The target here is a putative redox protein from the archaeon Halovivax, annotated as a regulator of disulfide bond formation; the chain used may be only one domain of it. The binder is a nanobody of 122 residues, and both chains are numbered sequentially as shown.

Target: MTNPSDADVTIDSRGATCPGPLMDLIGRVKTLDPGTTVALRTSERNSTTDVPAWLDEAGHDLVEIDEGDDEWTIYLEVT

The site combines a loop, Gly15 to Pro19, with helical residues. Cys18, Pro19, Leu22, Met23, Ile26, Ala53 and Trp54 offer mostly nonpolar surface, while Asp24, Arg28, Lys30, Asp50 and Glu57 put charges around it.

Everything below, structures and outcomes alike, was computed by a structural model and never measured, so read each effect as likely but unverified.

Starting binder: QVQLQESGGGLVQAGGSLRLSCAASGTIASVNIMGWYRQAPGKEREFVATISVDGITKYADSVKGRFTISRDNAKNTVYLQMNSLKPEDTAVYYCAVLSLFRGSFAYADLYWGQGTQVTVSS

Structure prediction before any mutation:
């Protein structure tokens, strides 16, 4: 299991509703170098669908989605 | 390519009001979300408010009841009416447009403006 503190960048978007978490991710990823690992924390279930779909189309790698109670951490690598 | 031009920032006394505007030009998907983020010195950029083409609004808790977001779809322009301003509202305010090509978050593209300074003195 990956700890959020193990990623190069952590984005805490918990409490935000759609599309907040995705906007936070897109904005941050545009500033990051290839190979950077990112942990996106969200309390919005739709992020578990929208973020992977965006990552795939944008060409980034989804690493893992760690599921908790009403909370998710989405791990990705910038490519 | 999308260009965003913010205006309306400035210096205001606590309790005062400002109205920000941001005009978007270029290729913007018909399904889109416009909004405002802000960044205070030494802090991360934070969400303020968004509004969809259908008029659905969302606000950060810190600004609810004081700020009102609106848009003019014909002009692709978003506005932020900021009332009861506090020194804590001091920040660079950035306009954002999230285009949802094909109406999908998978094809989302995000653009930022250059920012406009808002300074609230006590």
């Amino acid at each position: 299991m990956t700890n959020p503190s193990d990623a190069d960048v952590t984005i805490d978007s918990r409490g935000a509703t759609c599309p907040g978490p995705l906007m936070d991710l897109i904005g941050r990823v545009k500033t990051l170098d290839p190979g950077t690992t990112v942990a996106l924390r969200t309390s919005e279930r739709n992020s578990t669908t929208d973020v992977p779909a965006w990552l795939d189309e944008a060409g980034h790698d989804l690493v893992e989605i760690d599921e908790g109670d009403d909370e998710w951490t989405i791990y990705l690598e910038v490519t | 390519q999308v260009q965003l031009q913010e205006s309306g920032g400035g210096l205001v006394q606590a309790g005062g009001s400002l109205r920000l505007s941001c005009a978007a030009s270029g290729t913007i998907a018909s399904v889109n979300i416009m909004g405002w983020y802000r960044q205070a010195p030494g802090k991360e950029r934070e969400f303020v408010a968004t509004i969809s083409v259908d008029g659905i609004t969302k606000y950060a808790d810190s600004v609810k009841g004081r700020f009102t977001i609106s848009r003019d779809n014909a002009k692709n322009t978003v506005y932020l009416q900021m009332n009861s301003l506090k020194p804590e509202d001091t920040a660079v305010y950035y306009c954002a447009v999230l285009s949802l090509f094909r109406g999908s978050f998978a094809y989302a593209d995000l653009y930022w403006g250059q920012g406009t300074q808002v300074t609230v003195s006590s």

In the starting complex, the binder's CDR3 supplied most of the contacts, with CDR1, CDR2 and framework Tyr37 adding the rest. Each candidate below was built on the current lead, meaning the best design up to that point.

The first candidate was p.Lys58Ser/p.Phe105Tyr/p.Tyr107Phe. In the starting binder, the Lys58 side chain (CDR2) hydrogen-bonded to the backbone of target Cys18. In CDR3, Phe105 sat against Cys18, Pro19, Leu22 and Asp50, and Tyr107 lay against Glu57. Relative to the start, these three mutations together were predicted to make the nanobody a better binder of the target, so they became the current lead. Ser58 now hydrogen-bonded to Thr17, while Tyr105 and Phe107 kept their predecessors' neighbors. One plausible factor is that Tyr105 adds a polar hydroxyl beside Asp50 while staying aromatic, but the three mutations can't be separated.

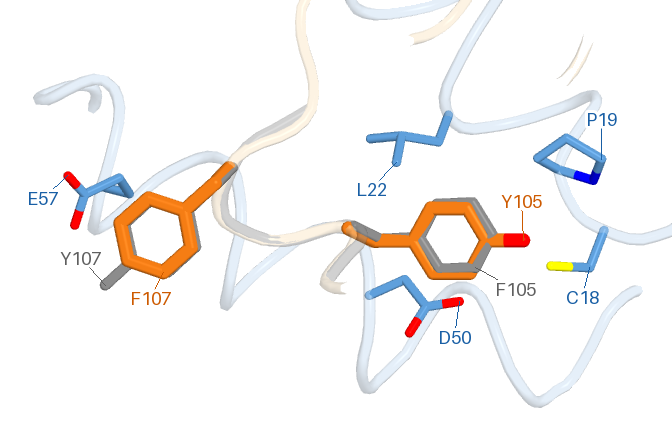
Close-up of p.Phe105Tyr and p.Tyr107Phe, with the old side chains in gray, the new ones in orange and target residues Cys18, Pro19, Leu22, Asp50 and Glu57 in blue. These views use one predicted model apiece and draw its polar contacts as dashes; the description keeps to bonds found in a majority of the models.

Next came p.Ala108Leu, also in CDR3. Ala108 had a tiny side chain, and its backbone hydrogen-bonded to target Trp54. The predicted binding call for this mutation was a large loss, and the current lead stayed. No reliable placement came out for Leu108, so its contacts can't be read. The likely problem is size: leucine is much bulkier than alanine, at a position where the backbone itself was making the contact.

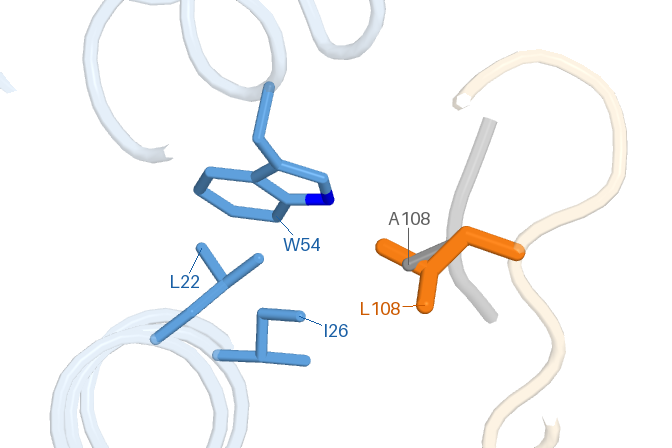
Close-up of p.Ala108Leu with target residues Leu22, Ile26 and Trp54.

Then a CDR2 pair, p.Ser52Val/p.Ser58Asn. Ser52 had no steady contact with the target, whereas Ser58 hydrogen-bonded to Thr17. Against the target, the pair was predicted to make for a worse binder, and it was not carried forward. Asn58 lost the bond to Thr17, and Val52 gained nothing steady. Further away, binder Glu44 lost its salt bridge with target Arg28, and Thr50 lost its contact with Met23. Fewer polar links would fit the result, though this candidate alone can't say which mutation was responsible.

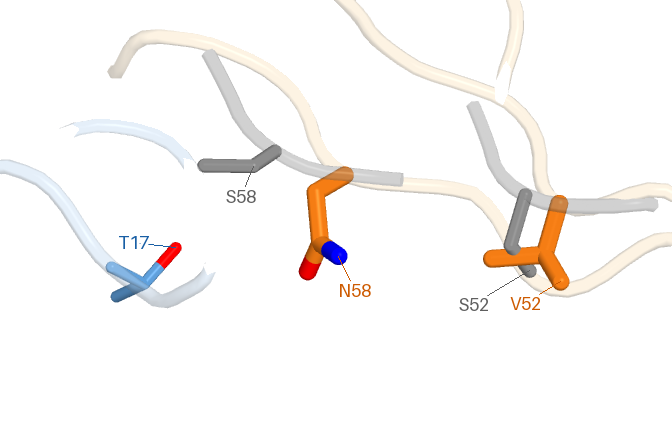
Close-up of p.Ser58Asn and p.Ser52Val with target residue Thr17.

Consider p.Ile33Leu/p.Tyr105Val/p.Asp109Arg. Ile33 in CDR1 touched Pro19, Tyr105 covered Cys18, Pro19, Leu22 and Asp50, and Asp109 formed a salt bridge with Lys30. Relative to the current lead, predicted affinity was neither raised nor lowered to any real extent, so the lead stayed. Leu33 still met Pro19, but Val105 reached only Leu22 and Asp50, and Arg109 had no steady partner, as expected for a positive side chain facing Lys30. The contact losses alone don't explain why the candidate held level; the mutations may have offset one another.

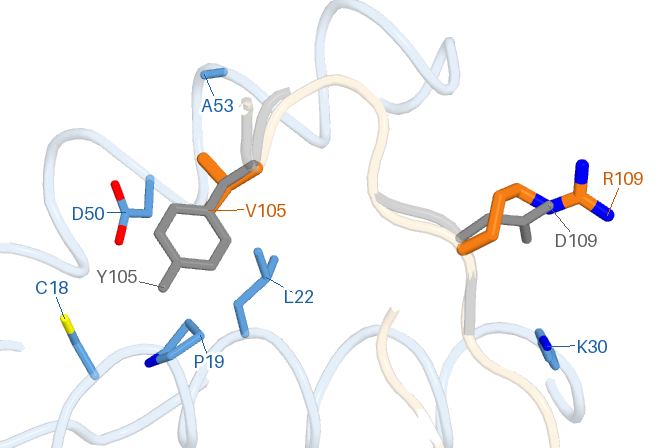
Close-up of p.Tyr105Val and p.Asp109Arg with target residues Cys18, Pro19, Leu22, Lys30, Asp50 and Ala53.

The next candidate was p.Ser52Val by itself, replacing a CDR2 serine that made no steady contact. When placed in the current lead, it seemed unfavorable to predicted binding, and the lead was unchanged. Val52 made no steady contact either, so the contacts don't account for the drop. It does suggest that this mutation contributed to the loss seen in the earlier pair.

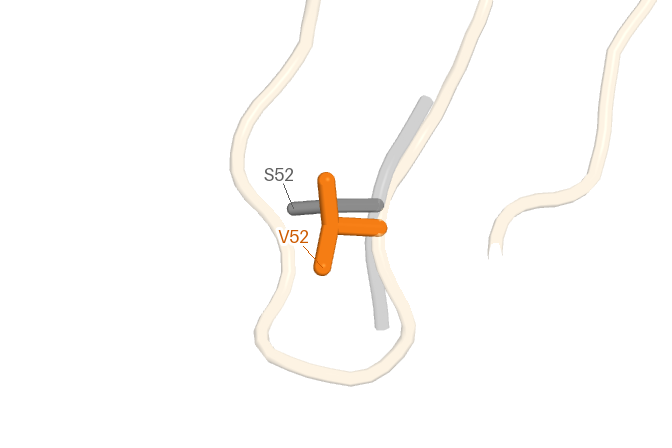
Close-up of p.Ser52Val, with no target residue close enough to be drawn.

The other half of that pair, p.Ser58Asn, was also tried alone. Ser58 was the CDR2 residue hydrogen-bonded to Thr17. With this mutation made, predicted binding would probably be untouched; the candidate came out about level and the lead kept Ser58. Asn58 held the hydrogen bond to Thr17 this time, which makes sense for one small polar side chain replacing another.

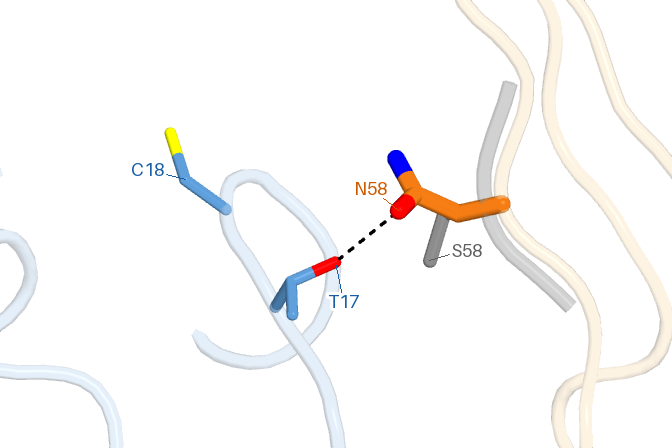
Close-up of p.Ser58Asn with target residues Thr17 and Cys18.

Back in CDR3, the candidate was p.Leu98Tyr/p.Tyr105Trp/p.Leu110Arg. Leu98 sat on Pro19 and Met23, Tyr105 on Cys18, Pro19, Leu22 and Asp50, and Leu110 on Ile26, with its backbone also hydrogen-bonded to Lys30. Relative to the current lead, this combination was predicted to be a far poorer binder of the target, and it was dropped. None of the three new residues could be placed reliably. Arg110 is an obvious suspect, since it swaps a greasy side chain beside Ile26 for a positive one near Lys30, but nothing here isolates it.

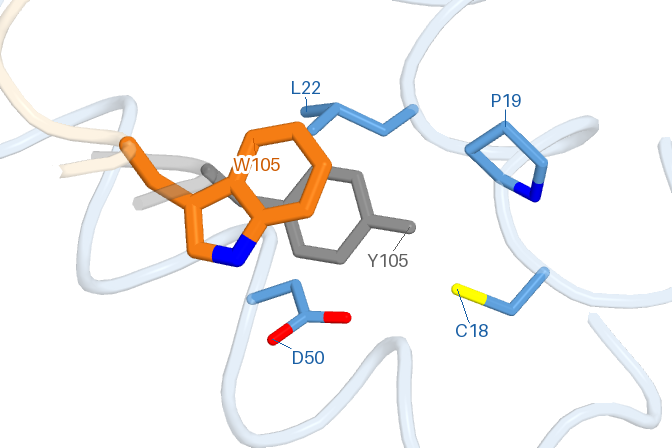
Close-up of p.Tyr105Trp, laid onto the earlier design's pose, with target residues Cys18, Pro19, Leu22 and Asp50.

A related candidate was p.Phe107Gln/p.Leu110Arg. Phe107 rested against Glu57; Leu110 had the same Ile26 contact and backbone bond to Lys30 as before. The predicted binding call was again a large loss, with no change of lead. Neither Gln107 nor Arg110 had a dependable placement. The charge argument against Arg110 still applies, but losing the aromatic ring at 107 could have contributed.

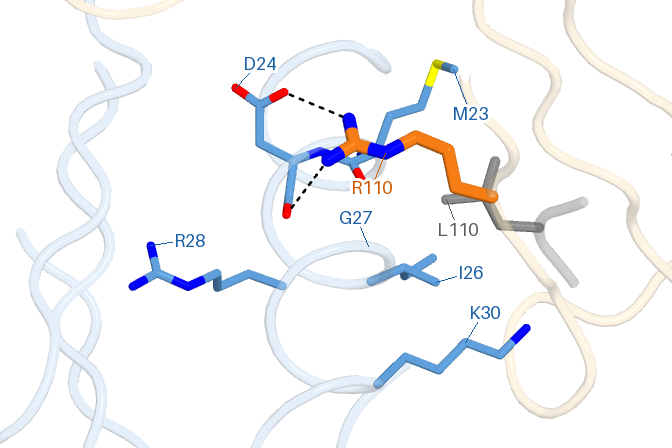
Close-up of p.Leu110Arg with target residues Met23, Asp24, Ile26, Gly27, Arg28 and Lys30.

The next pair was p.Ile33Thr/p.Phe101Tyr. Ile33 in CDR1 leaned on Pro19, while Phe101 in CDR3 had no steady contact. Against the target, the pair was predicted to make for a better binder, and both mutations entered the current lead. Thr33 still met Pro19, and Tyr101 still had no steady contact. Both changes add a hydroxyl, but the listed contacts don't show why that helped or which mutation mattered.

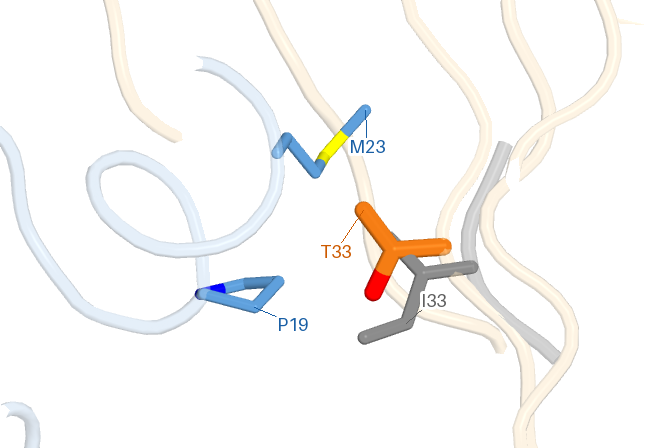
Close-up of p.Ile33Thr with target residues Pro19 and Met23.

With Thr33 and Tyr101 in place, p.Ser52Val was tried again. Ser52 still had no steady partner on the target. Relative to this new lead, predicted affinity was raised by a large margin, and Val52 was carried forward. It now made light contact with Cys18 and Pro19, and Ser58 hydrogen-bonded to the backbone of Thr17, although Asp109 lost its salt bridge with Lys30. A nonpolar side chain suits Pro19, which may be part of the reason. The same mutation had lost ground earlier, so its value seems to depend on the surrounding sequence.

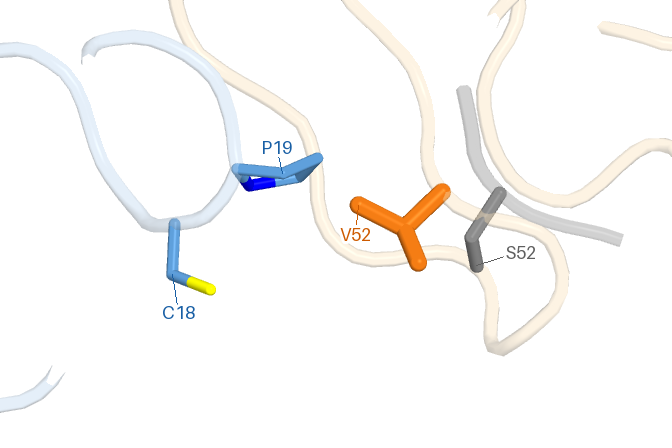
Close-up of p.Ser52Val with target residues Cys18 and Pro19.

Then p.Asn32Ile/p.Ile56Leu/p.Thr57Leu. All three were peripheral: Asn32 (CDR1) brushed Pro19, and Ile56 and Thr57 (CDR2) grazed Thr17. When placed in the current lead, the trio seemed unfavorable to predicted binding and was left out. Ile32 still brushed Pro19 and Leu56 lightly met Thr17 and Cys18, but Leu57 had no steady contact. Glu44 gained contact with Arg28, while Ser58 lost its bond to the Thr17 backbone and Tyr105 its contact with Cys18. Added greasy bulk at the edge apparently didn't repay those losses.

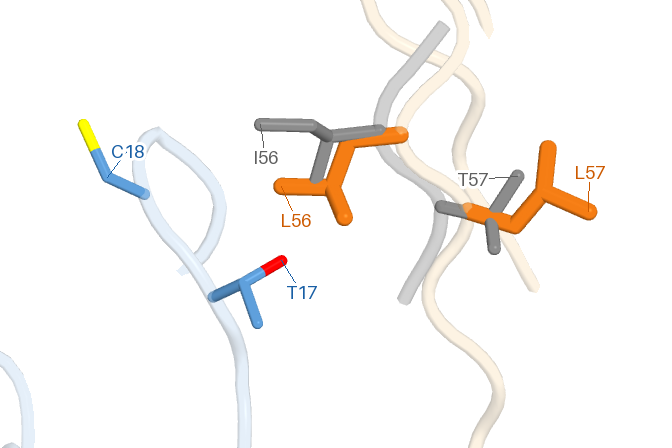
Close-up of p.Ile56Leu and p.Thr57Leu with target residues Thr17 and Cys18.

The following candidate was p.Ile56Val/p.Leu98Phe/p.Phe107Tyr. Ile56 grazed Thr17, Leu98 sat on Pro19 and Met23, and Phe107 on Glu57. If these were made together, predicted binding would probably be badly compromised, so the lead stood. Val56 lost its light contact, Phe98 added Leu22 to its neighbors, and Tyr107 still met Glu57. Asp109 regained its salt bridge with Lys30, but Ser58 lost its bond to the Thr17 backbone. That lost bond is consistent with the outcome, though it hardly explains so large a fall.

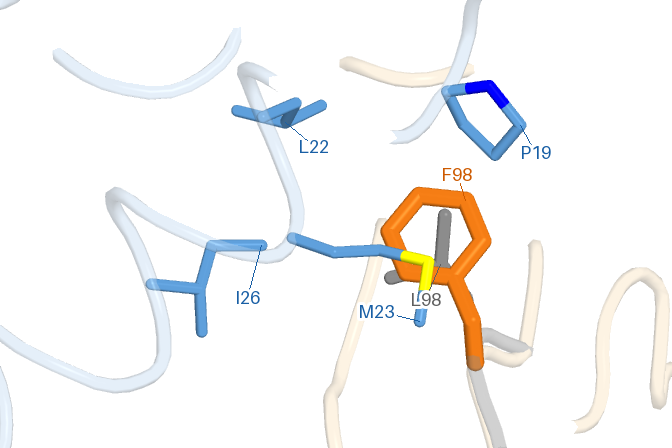
Close-up of p.Leu98Phe with target residues Pro19, Leu22, Met23 and Ile26.

Next, p.Tyr105Asp alone, replacing the CDR3 aromatic that covered Cys18, Pro19, Leu22 and Asp50. Relative to the current lead, this was predicted to be a far poorer binder of the target, and it was rejected. Asp105 had no reliable placement. The likely reason is charge: a negative side chain would sit near target Asp50 and give up nonpolar contact.

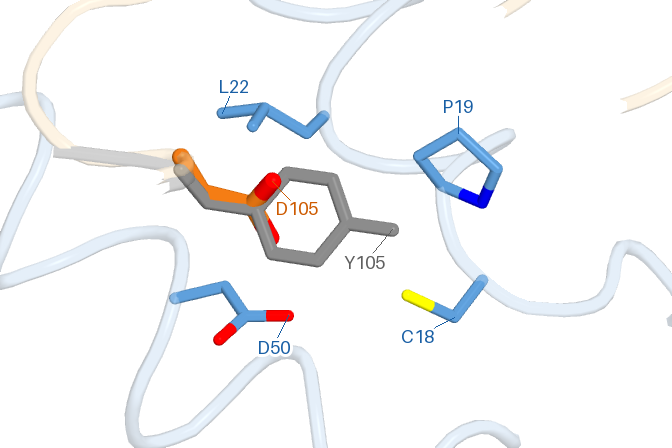
Close-up of p.Tyr105Asp with target residues Cys18, Pro19, Leu22 and Asp50.

Another single mutation, p.Phe107Pro, removed the aromatic ring resting on Glu57. The predicted binding call was a large loss, and Phe107 stayed in the lead. Pro107 still touched Glu57, so that contact evidently wasn't enough. Proline lacks the aromatic ring and stiffens the backbone, and either could matter.

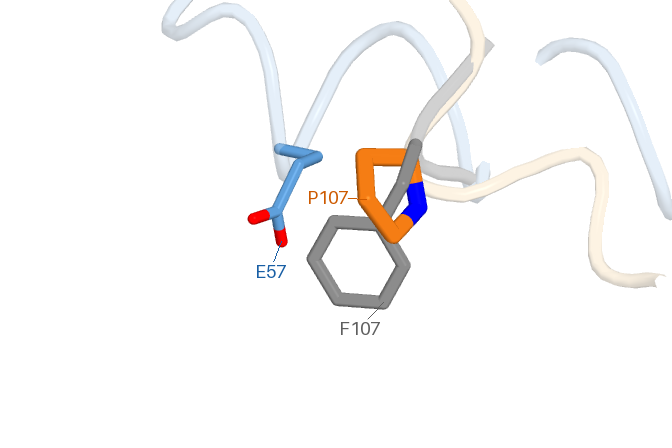
Close-up of p.Phe107Pro with target residue Glu57.

Then p.Val52Tyr/p.Tyr105Pro/p.Leu110Ala. Val52 lightly met Cys18 and Pro19, Tyr105 covered Cys18, Pro19, Leu22 and Asp50, and Leu110 touched Met23 and Ile26 while its backbone bonded to Lys30. Against the target, the trio was predicted to make for a much worse binder and went no further. Tyr52 did well locally, with contact to Cys18 and Pro19 and a hydrogen bond to the Cys18 backbone, and Asp109 regained its salt bridge with Lys30. But Pro105 kept only Asp50, Ala110 lost Met23, Tyr37 lost its hydrogen bond to Asp24, and Thr50 lost Met23. Less nonpolar coverage probably outweighed the new polar links.

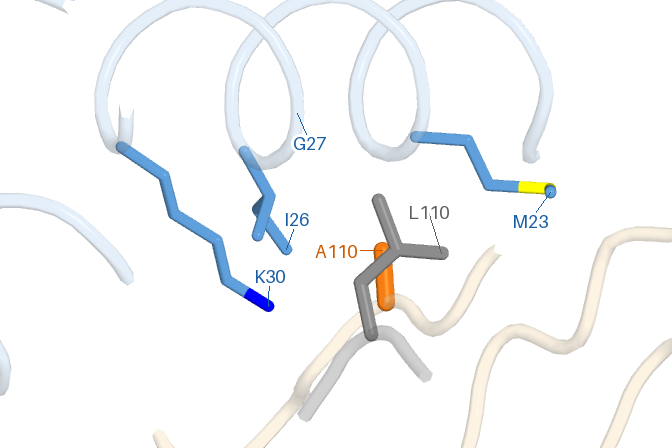
Close-up of p.Leu110Ala with target residues Met23, Ile26, Gly27 and Lys30.

Consider p.Val52Ala/p.Ala96Lys. Val52 lightly touched Cys18 and Pro19; Ala96, in CDR3, lightly touched Met23. Relative to the current lead, predicted affinity was lowered by a large margin, and neither mutation was kept. Neither new residue was placed reliably. A charged lysine beside Met23 looks unfavorable, and Ala52 offers less nonpolar surface than valine, but the two effects can't be split.

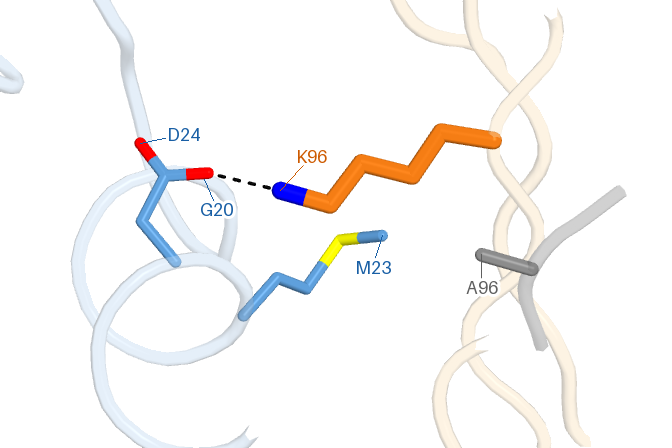
Close-up of p.Ala96Lys with target residues Gly20, Met23 and Asp24.

The candidate after that was p.Thr33Val, in CDR1, where Thr33 touched Pro19 and Met23. When placed in the current lead, it seemed strongly unfavorable to predicted binding, and Thr33 stayed. Val33 met the same two residues, but Ser58 lost its bond to the Thr17 backbone and Leu110 its contact with Met23. Valine is close to threonine in size but lacks the hydroxyl, so polarity at 33 probably matters here.

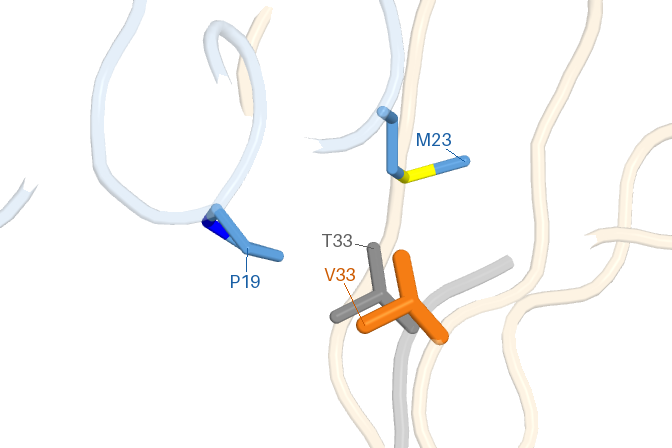
Close-up of p.Thr33Val with target residues Pro19 and Met23.

That leaves the lead set by the second p.Ser52Val candidate as the overall best, predicted to bind far better than the start. It carries p.Ile33Thr/p.Ser52Val/p.Lys58Ser/p.Phe101Tyr/p.Phe105Tyr/p.Tyr107Phe.

Final binder: QVQLQESGGGLVQAGGSLRLSCAASGTIASVNTMGWYRQAPGKEREFVATIVVDGITSYADSVKGRFTISRDNAKNTVYLQMNSLKPEDTAVYYCAVLSLYRGSYAFADLYWGQGTQVTVSS

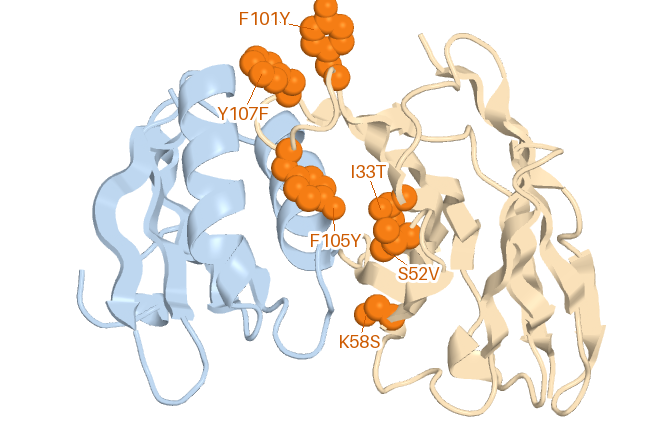
The whole final complex, with the target in pale blue, the binder in pale orange and the side chains that differ from the start as orange spheres.

So what does this target want from a binder? The predictions favored a CDR3 that covers the nonpolar patch. Tyr105 is its center, over Cys18, Pro19, Leu22 and Asp50: aspartate alone was heavily penalized, though valine held level within one early combination. Phe107 against Glu57 was favored over proline, while the cases against glutamine and a return to tyrosine come only from combinations. Leu98 and Leu110 suit Pro19, Met23 and Ile26, and every candidate that replaced either one fell sharply, always alongside other mutations. Position 108 should stay small, with its backbone bonded to Trp54.

Around that core, the predictions favored Thr33 over valine, a small polar residue at 58 to bond with Thr17, and Val52 once Thr33 and Tyr101 were present. What to avoid is bulk at 108, negative charge at 105 and, more tentatively, positive charge at 96 or 110. The Asp109 salt bridge with Lys30 is a poor guide by itself: it was absent from the best design and present in some much weaker candidates.